Target, an endonuclease subunit: MKNNYRIFENNVVIFLKRKNGEILETVIDLQDFQKANEYKGTWYALRDPKSGKFYVYGNLYISKGKRRGIKLHRWLMGEPCGFVIDHINHDTLDNRRVNLRAVKQRANIQNSLKPLKTNKSGFRGVSWDESSNKWRAQISINKKVINLGRFSSKQKAHAVYLKAKKKYHKEGVIS

Starting design, a 74-residue minibinder: DKYDKKLEKKMKKLVKKNTKSFKKHYKKGGDSPEEYIKLVVAVLKNFQKENNVSDKLFKKLLKKGVKELKKALQ

Folding the sequences together gives this model.
Amino acid sequence: MKNNYRIFENNVVIFLKRKNGEILETVIDLQDFQKANEYKGTWYALRDPKSGKFYVYGNLYISKGKRRGIKLHRWLMGEPCGFVIDHINHDTLDNRRVNLRAVKQRANIQNSLKPLKTNKSGFRGVSWDESSNKWRAQISINKKVINLGRFSSKQKAHAVYLKAKKKYHKEGVIS
Amino acid sequence: DKYDKKLEKKMKKLVKKNTKSFKKHYKKGGDSPEEYIKLVVAVLKNFQKENNVSDKLFKKLLKKGVKELKKALQ
Repeated sequence: MKNNYRIFENNVVIFLKRKNGEILETVIDLQDFQKANEYKGTWYALRDPKSGKFYVYGNLYISKGKRRGIKLHRWLMGEPCGFVIDHINHDTLDNRRVNLRAVKQRANIQNSLKPLKTNKSGFRGVSWDESSNKWRAQISINKKVINLGRFSSKQKAHAVYLKAKKKYHKEGVIS
Repeated sequence: DKYDKKLEKKMKKLVKKNTKSFKKHYKKGGDSPEEYIKLVVAVLKNFQKENNVSDKLFKKLLKKGVKELKKALQ
């Protein structure tokens, strides 16, 4: 790697210089230095637009006009096929192995459901119903939307959603 | 024996490459020589694990690697 770094106890701190002159730091285990140093370029920090967190990236040269993006935490863990490498303490610049876990990539669509961009209630499965001036609770099971009712409190609507989520997830797994 | 000589050659090359890099970093006002020794030890332990290097051969090559690094950082 071309990065500047510092050695401290059993850790290596790698400096990540940004275009605006800001210097971020990532920490790795001392034993992982050789693996990090095998990368021929400069590790750099990019902000992930979804999480707002910085991740550490590199670009492998493959051939003329072709490059492969890599992430430092995945690189250190051997880029395991079928696994997501997660940060246990949610600090995406803490790349010590104690903070990294390999989790099998799920193909289950139910577990990938995100809050919709238009979910202004702040609660999954809860939206404002203009026609009734109430909060609607809804749950999606196997691409089918189930209406759970309308409530004067969004907290009540969310509680109903959570109860239904527990019930229908149990039945959906069995079916 | 031939397998051990191949491993010794690979470890010597690895030490030489890292020592050159560490000397360059040290000259730029980097870490102390003691910290680079820790780093070389970690590099060689990783090589031992990845290549199933015997403890006897590893200790021999580790002593050589540390000595070469200390000389380079003088």

All structures and mutation effects described here were computed rather than measured.

## Candidate 1: position 25

With His25Phe, the binder's predicted affinity fell below that of the reference, the best design so far and here the starting one. His25, on the binder's first helix, had rested against target Tyr5 and hydrogen-bonded to its backbone. Phenylalanine cannot make that bond, which may be why the candidate had no reliable binding position.

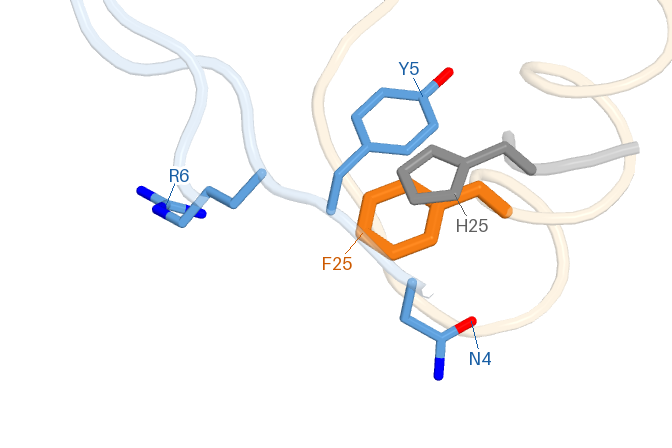
His25Phe near target Asn4, Tyr5 and Arg6, with the old side chain gray, the new one orange and target residues blue. Throughout, dashed lines are the polar contacts of just the one model drawn; the text follows the consensus of the predictions, so the two can differ.

## Candidate 2: position 21

When Ser21Gln was introduced into the reference, predicted binding improved. Ser21, on the first helix, had made no lasting target contact. Glutamine hydrogen-bonded to the target's Met1 backbone, Tyr5 and Asn37, probably because its longer side chain brought an amide within reach. This candidate became the reference.

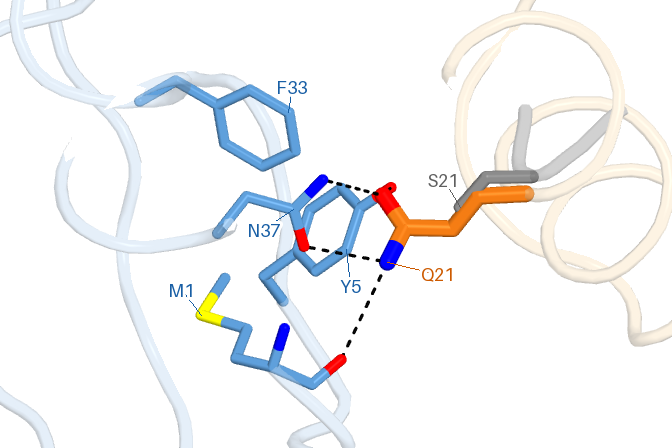
Ser21Gln with target Met1, Tyr5, Phe33 and Asn37.

## Candidate 3: positions 21, 25 and 46

With Gln21Ile, His25Leu and Asn46Ser installed, the binder was predicted to be far inferior. It could not be placed reliably on the target. Isoleucine cannot form Gln21's hydrogen bonds, a plausible cause. However, leucine also altered the binder's contact with target Tyr5, and serine replaced a second-helix residue that had grazed target Gln31.

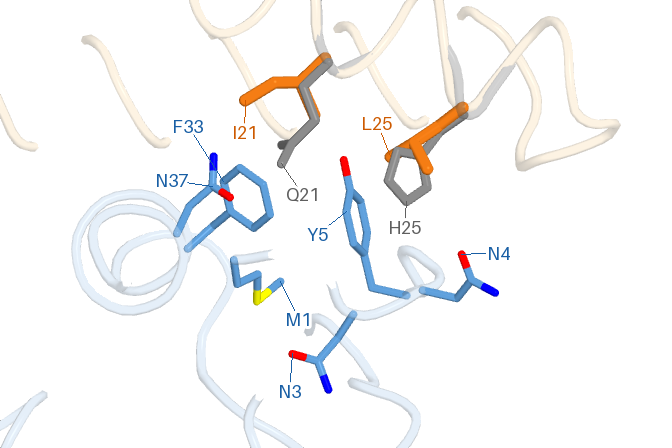
Gln21Ile and His25Leu laid onto the reference pose, near target Met1, Tyr5 and Asn37.

## Candidate 4: positions 31, 35 and 46

With Asp31Val, Glu35Gln and Asn46Glu, computed affinity dropped sharply. Asp31, in the loop between the binder's first and second helices, had lain against target Arg6 and Ile7 and hydrogen-bonded to the Ile7 backbone. Binder Glu35 had also touched Ile7. No dependable complex emerged, perhaps because valine lacks a hydrogen-bond acceptor, though no mutation was isolated here.

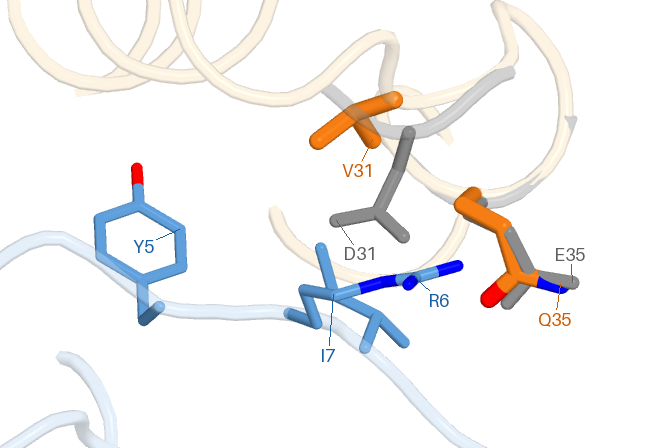
Asp31Val and Glu35Gln laid onto the reference pose, beside target Tyr5, Arg6 and Ile7.

## Candidate 5: positions 17, 22 and 25

When Lys17Glu, Phe22Leu and His25Phe entered the reference, predicted binding declined steeply. On the binder's first helix, Lys17 had sat near the like-charged target Lys40, and Phe22 against target Phe33. Reversing the charge might have eased repulsion, but the docking was too uncertain to tell, and His25Phe had already been unfavorable alone.

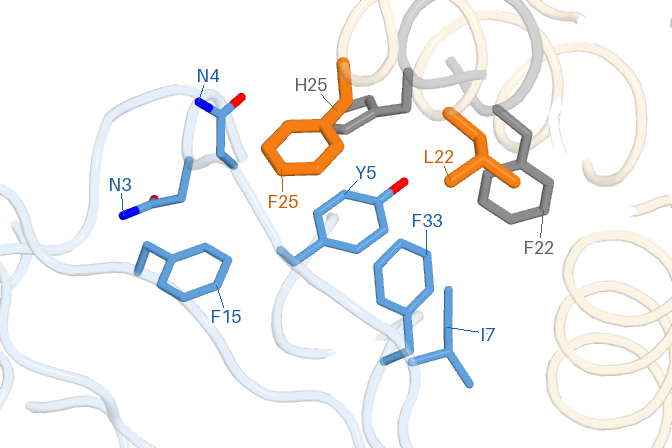
His25Phe and Phe22Leu laid onto the reference pose, near target Tyr5, Ile7 and Phe33.

## Candidate 6: positions 14, 31 and 35

Carrying Leu14Ile, Asp31Pro and Glu35Asp, the binder was modelled as much weaker. Its position on the target was unresolved. Binder Leu14 had only brushed target Gln34, so the other mutations seemed likelier causes: proline removed Asp31's carboxylate and constrained the loop, while aspartate shortened the side chain meeting target Ile7.

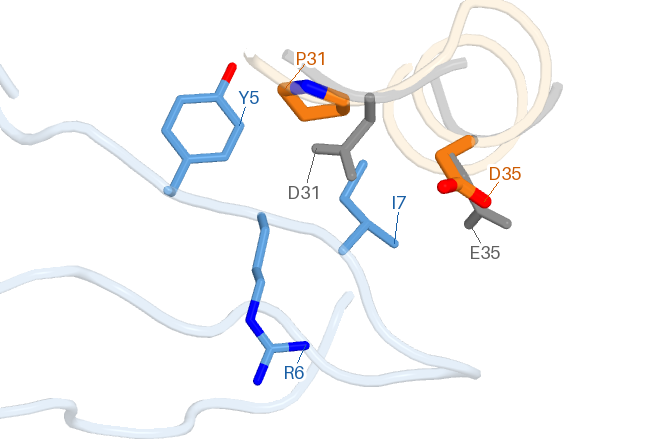
Asp31Pro and Glu35Asp beside target Tyr5, Arg6 and Ile7.

## Candidate 7: positions 22 and 39

With Phe22Leu and Leu39Ser, expected affinity fell a long way. Leu39, on the binder's second helix, had nestled among target Ile7, Leu30 and Phe33. Small, polar serine would cover this hydrophobic patch poorly, which could explain the absence of a settled complex, although the binder's Phe22 contact with target Phe33 was altered too.

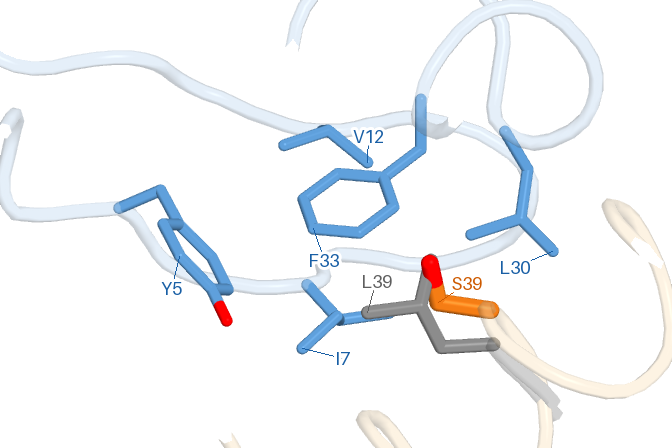
Leu39Ser laid onto the reference pose, among target Ile7, Leu30 and Phe33.

## Candidate 8: positions 14 and 36

When Leu14Gln and Tyr36Phe were introduced, computed binding declined greatly. No reliable arrangement was found. Binder Leu14 had been marginal to the interface, and phenylalanine retained the ring with which Tyr36, on the second helix, had met target Ile7. The contacts did not explain so large a loss.

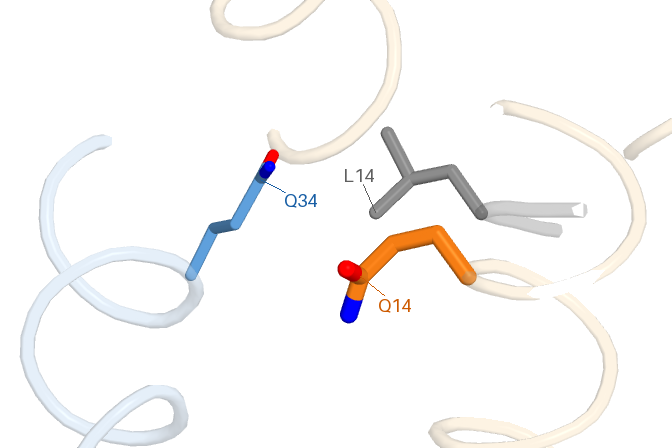
Leu14Gln beside target Gln34.

## Candidate 9: positions 14, 18 and 36

With Leu14Ile, Asn18Leu and Tyr36Glu installed, the binder was predicted to be far poorer. Leucine could not reproduce the hydrogen bond from Asn18, on the first helix, to target Gln34, and glutamate put a charge where a ring had met target Ile7. Either could have contributed to the lack of a well-defined complex.

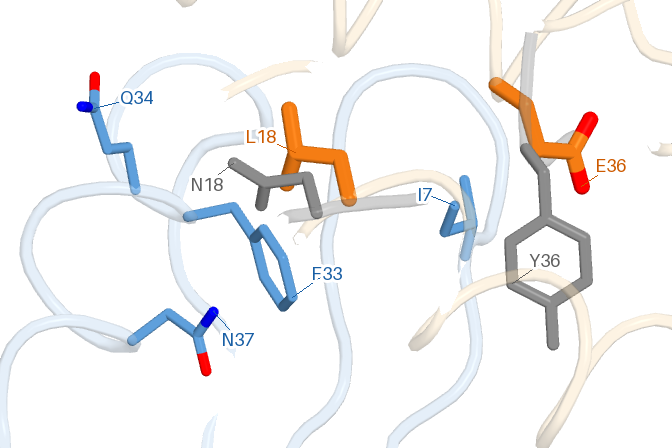
Asn18Leu and Tyr36Glu with target Ile7, Phe33, Gln34 and Asn37.

## Candidate 10: position 29

With Gly29Thr, predicted affinity fell sharply. Gly29, in the binder's loop, had had no persistent target contact, so no lost interaction accounted for the candidate's uncertain placement. Glycine permits backbone angles that threonine disfavors, and the loop may have needed that freedom in this particular sequence.

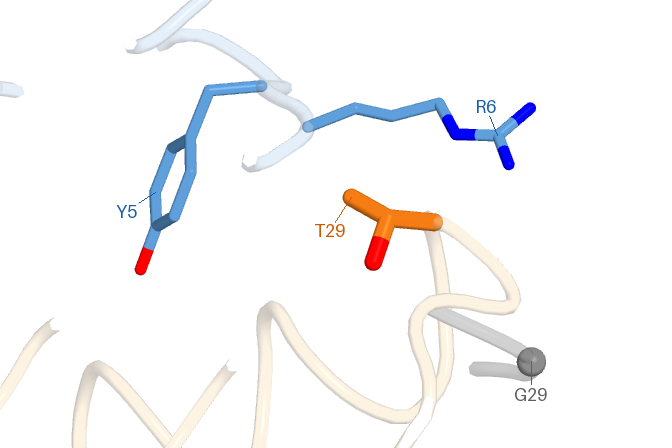
Gly29Thr laid onto the reference pose, near target Tyr5 and Arg6.

## Candidate 11: positions 21 and 25

When Gln21His and His25Asn were brought into the reference, modelled binding declined. Binder His21 kept glutamine's hydrogen-bond partners and also leaned on target Tyr5 and Asn37. Binder Asn25 touched Tyr5 and bonded to its backbone, whereas His25 had only touched it in this reference. Binder Asn46 gained a bond to the target's Gln31 backbone. These apparent gains left the decline unexplained.

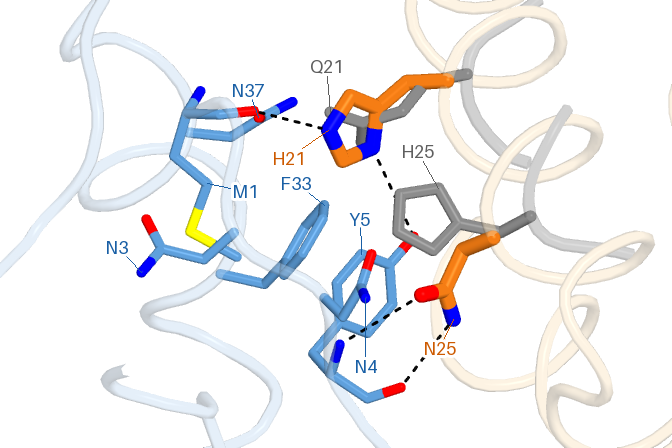
Gln21His and His25Asn near target Met1, Tyr5 and Asn37.

## Candidate 12: positions 17, 31 and 35

Bearing Lys17Tyr, Asp31Tyr and Glu35Val, the binder was expected to be greatly inferior. It had no dependable position on the target. Tyr17 removed a charge near target Lys40, but bulky Tyr31 and branched Val35 replaced the acidic residues beside target Ile7. Losing the binder's Asp31 was again a suspect.

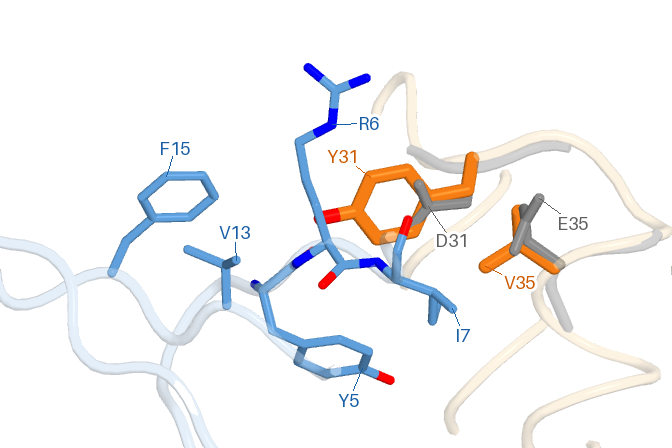
Asp31Tyr and Glu35Val laid onto the reference pose, near target Tyr5, Arg6 and Ile7.

## Candidate 13: positions 25, 35 and 68

With His25Asn, Glu35Gln and Glu68Arg, predicted affinity rose. Binder Asn25 and Gln35 kept their predecessors' contacts and added hydrogen bonds to the backbones of target Tyr5 and Ile7, respectively. Amides suit an exposed strand because they can both donate and accept such bonds. Position 68, on the third helix, had no stable target contact before or after.

Elsewhere, binder Lys28 touched and bonded to target Asn4, and binder Lys38 bonded to the target's Glu9 backbone. No mutation could be credited alone, and all three passed into the new reference.

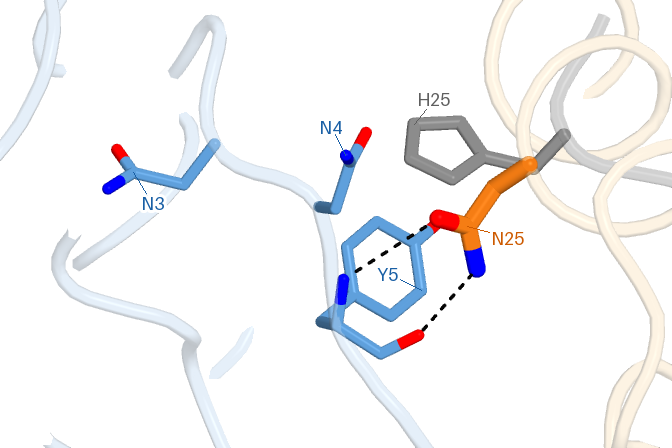
His25Asn beside target Asn3, Asn4 and Tyr5.

## Candidate 14: positions 21 and 35

When Gln21Gly and Gln35Glu were introduced, computed binding declined. Glycine gave up the bonds to target Met1 and Asn37. Glutamate still touched target Ile7 but lost the backbone bond, consistent with a need for a donor there. Binder Asn18 and Asn25 also lost hydrogen bonds, and Phe22 left target Phe33. New bonds from binder Tyr36 and Asn46 apparently did not compensate.

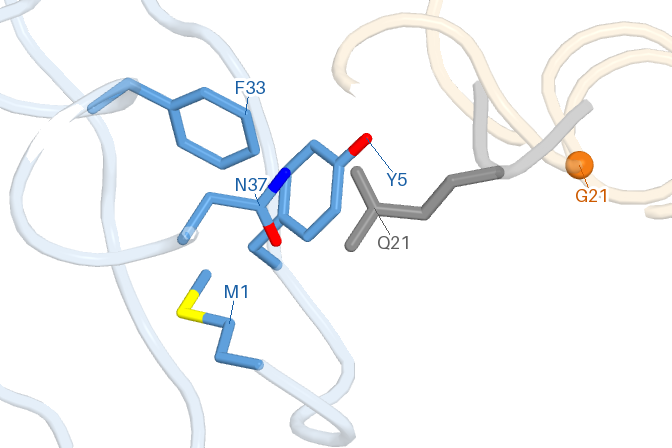
Gln21Gly near target Met1, Tyr5, Phe33 and Asn37.

## Candidate 15: position 31

With Asp31Val alone installed, the binder was predicted to be far inferior. It could no longer be docked reliably. In this reference, Asp31 had formed a salt bridge with target Arg6 as well as its bond to the Ile7 backbone. Valine can make neither, supporting the earlier suspicion that this carboxylate anchored the loop.

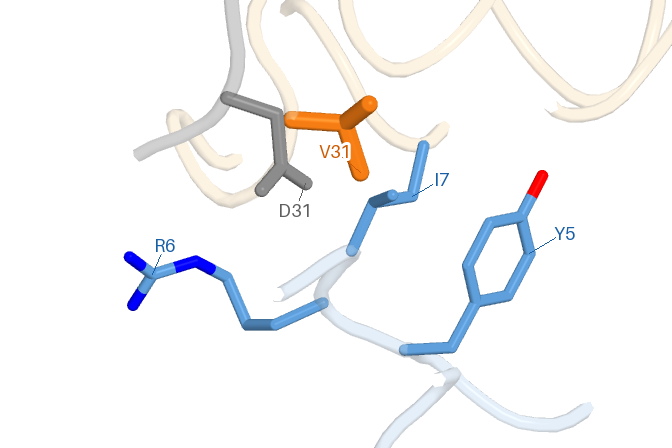
Asp31Val laid onto the reference pose, beside target Tyr5, Arg6 and Ile7.

## Candidate 16: positions 22 and 29

With Phe22Met and Gly29Thr, modelled affinity rose. Binder Met22 only skimmed target Tyr5 and Phe33, whereas Phe22 had sat against Phe33. Thr29 rested on target Arg6, which glycine had merely brushed, and binder Leu39 gained contact with Tyr5. The binder lost Lys28's contacts with target Asn4 and Gly30's backbone bond to Arg6.

Gly29Thr alone had been strongly unfavorable in candidate 10, so its effect seemed to depend on Met22 or the mutations adopted in between. This candidate became the reference.

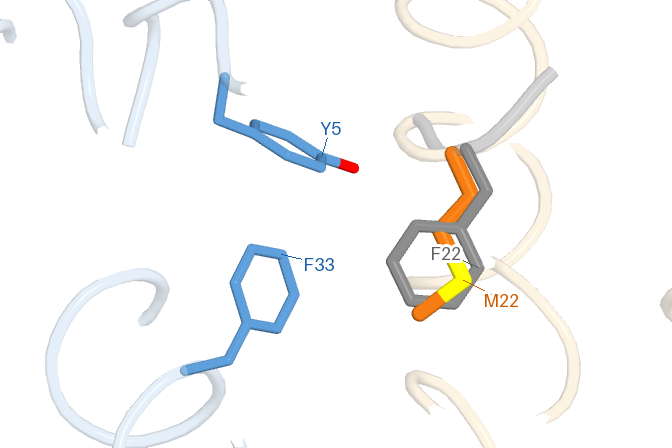
Phe22Met near target Tyr5 and Phe33.

## Candidate 17: positions 31 and 42

When Asp31Glu and Ala42Glu were introduced, predicted binding declined steeply. Binder Glu31 retained aspartate's packing and its bond to the target's Ile7 backbone, but lost the Arg6 salt bridge despite having the same charge. Glu42, on the second helix, reached target Gln31 but placed a charge against hydrophobic Leu30, where alanine had sat. Bonds from binder Asn18 to target Gln34 and binder Gln21 to target Tyr5 also disappeared. Either longer side chain may have disturbed the fit.

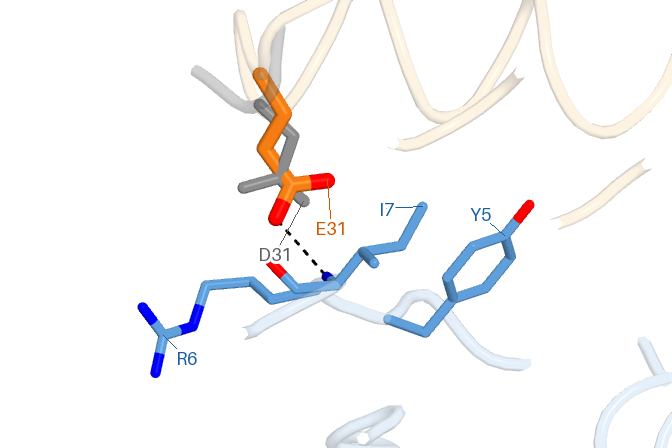
Asp31Glu beside target Tyr5, Arg6 and Ile7.

## What the predictions favored

Candidate 16 was the best overall, carrying Ser21Gln, Phe22Met, His25Asn, Gly29Thr, Glu35Gln and Glu68Arg. It was predicted to bind far better than the starting design, with a confidently modelled interface.

Final sequence: DKYDKKLEKKMKKLVKKNTKQMKKNYKKTGDSPEQYIKLVVAVLKNFQKENNVSDKLFKKLLKKGVKRLKKALQ

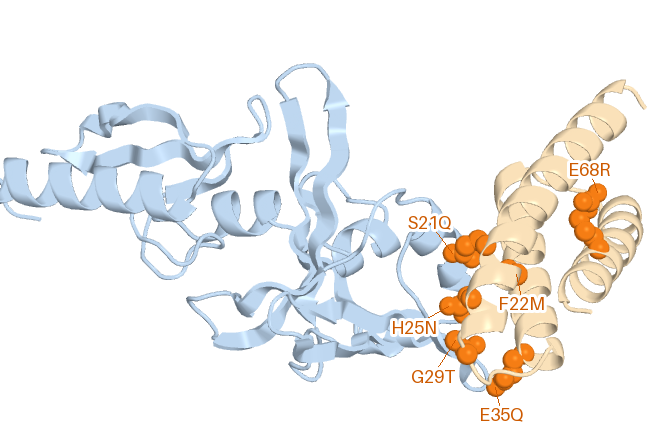
The final complex, with the target pale blue, the binder pale orange and side chains differing from the start as orange spheres.

The predictions favored polar binder side chains along the target's Tyr5–Ile7 strand: aspartate at 31, pairing with Arg6 and the Ile7 backbone, and amides at 25 and 35, bonding to the strand's backbone. Binder Gln21 linked target Met1, Tyr5 and Asn37, while binder Asn18 engaged target Gln34 and Asn37, and Lys38 the target's Glu9 backbone.

The favored design covered the target's Tyr5, Ile7, Leu30 and Phe33 with aromatic Tyr36, hydrophobic Leu39 and Val43, and small Ala42, though none of these was varied alone. Binder Thr29 was favored only alongside other mutations.

The clearest things to avoid were valine at binder position 31 and phenylalanine at 25. Combined mutations also argued, less directly, against other replacements for Asp31, nonpolar residues at 18 or 21, serine at 39, and glutamate at 36 or 42.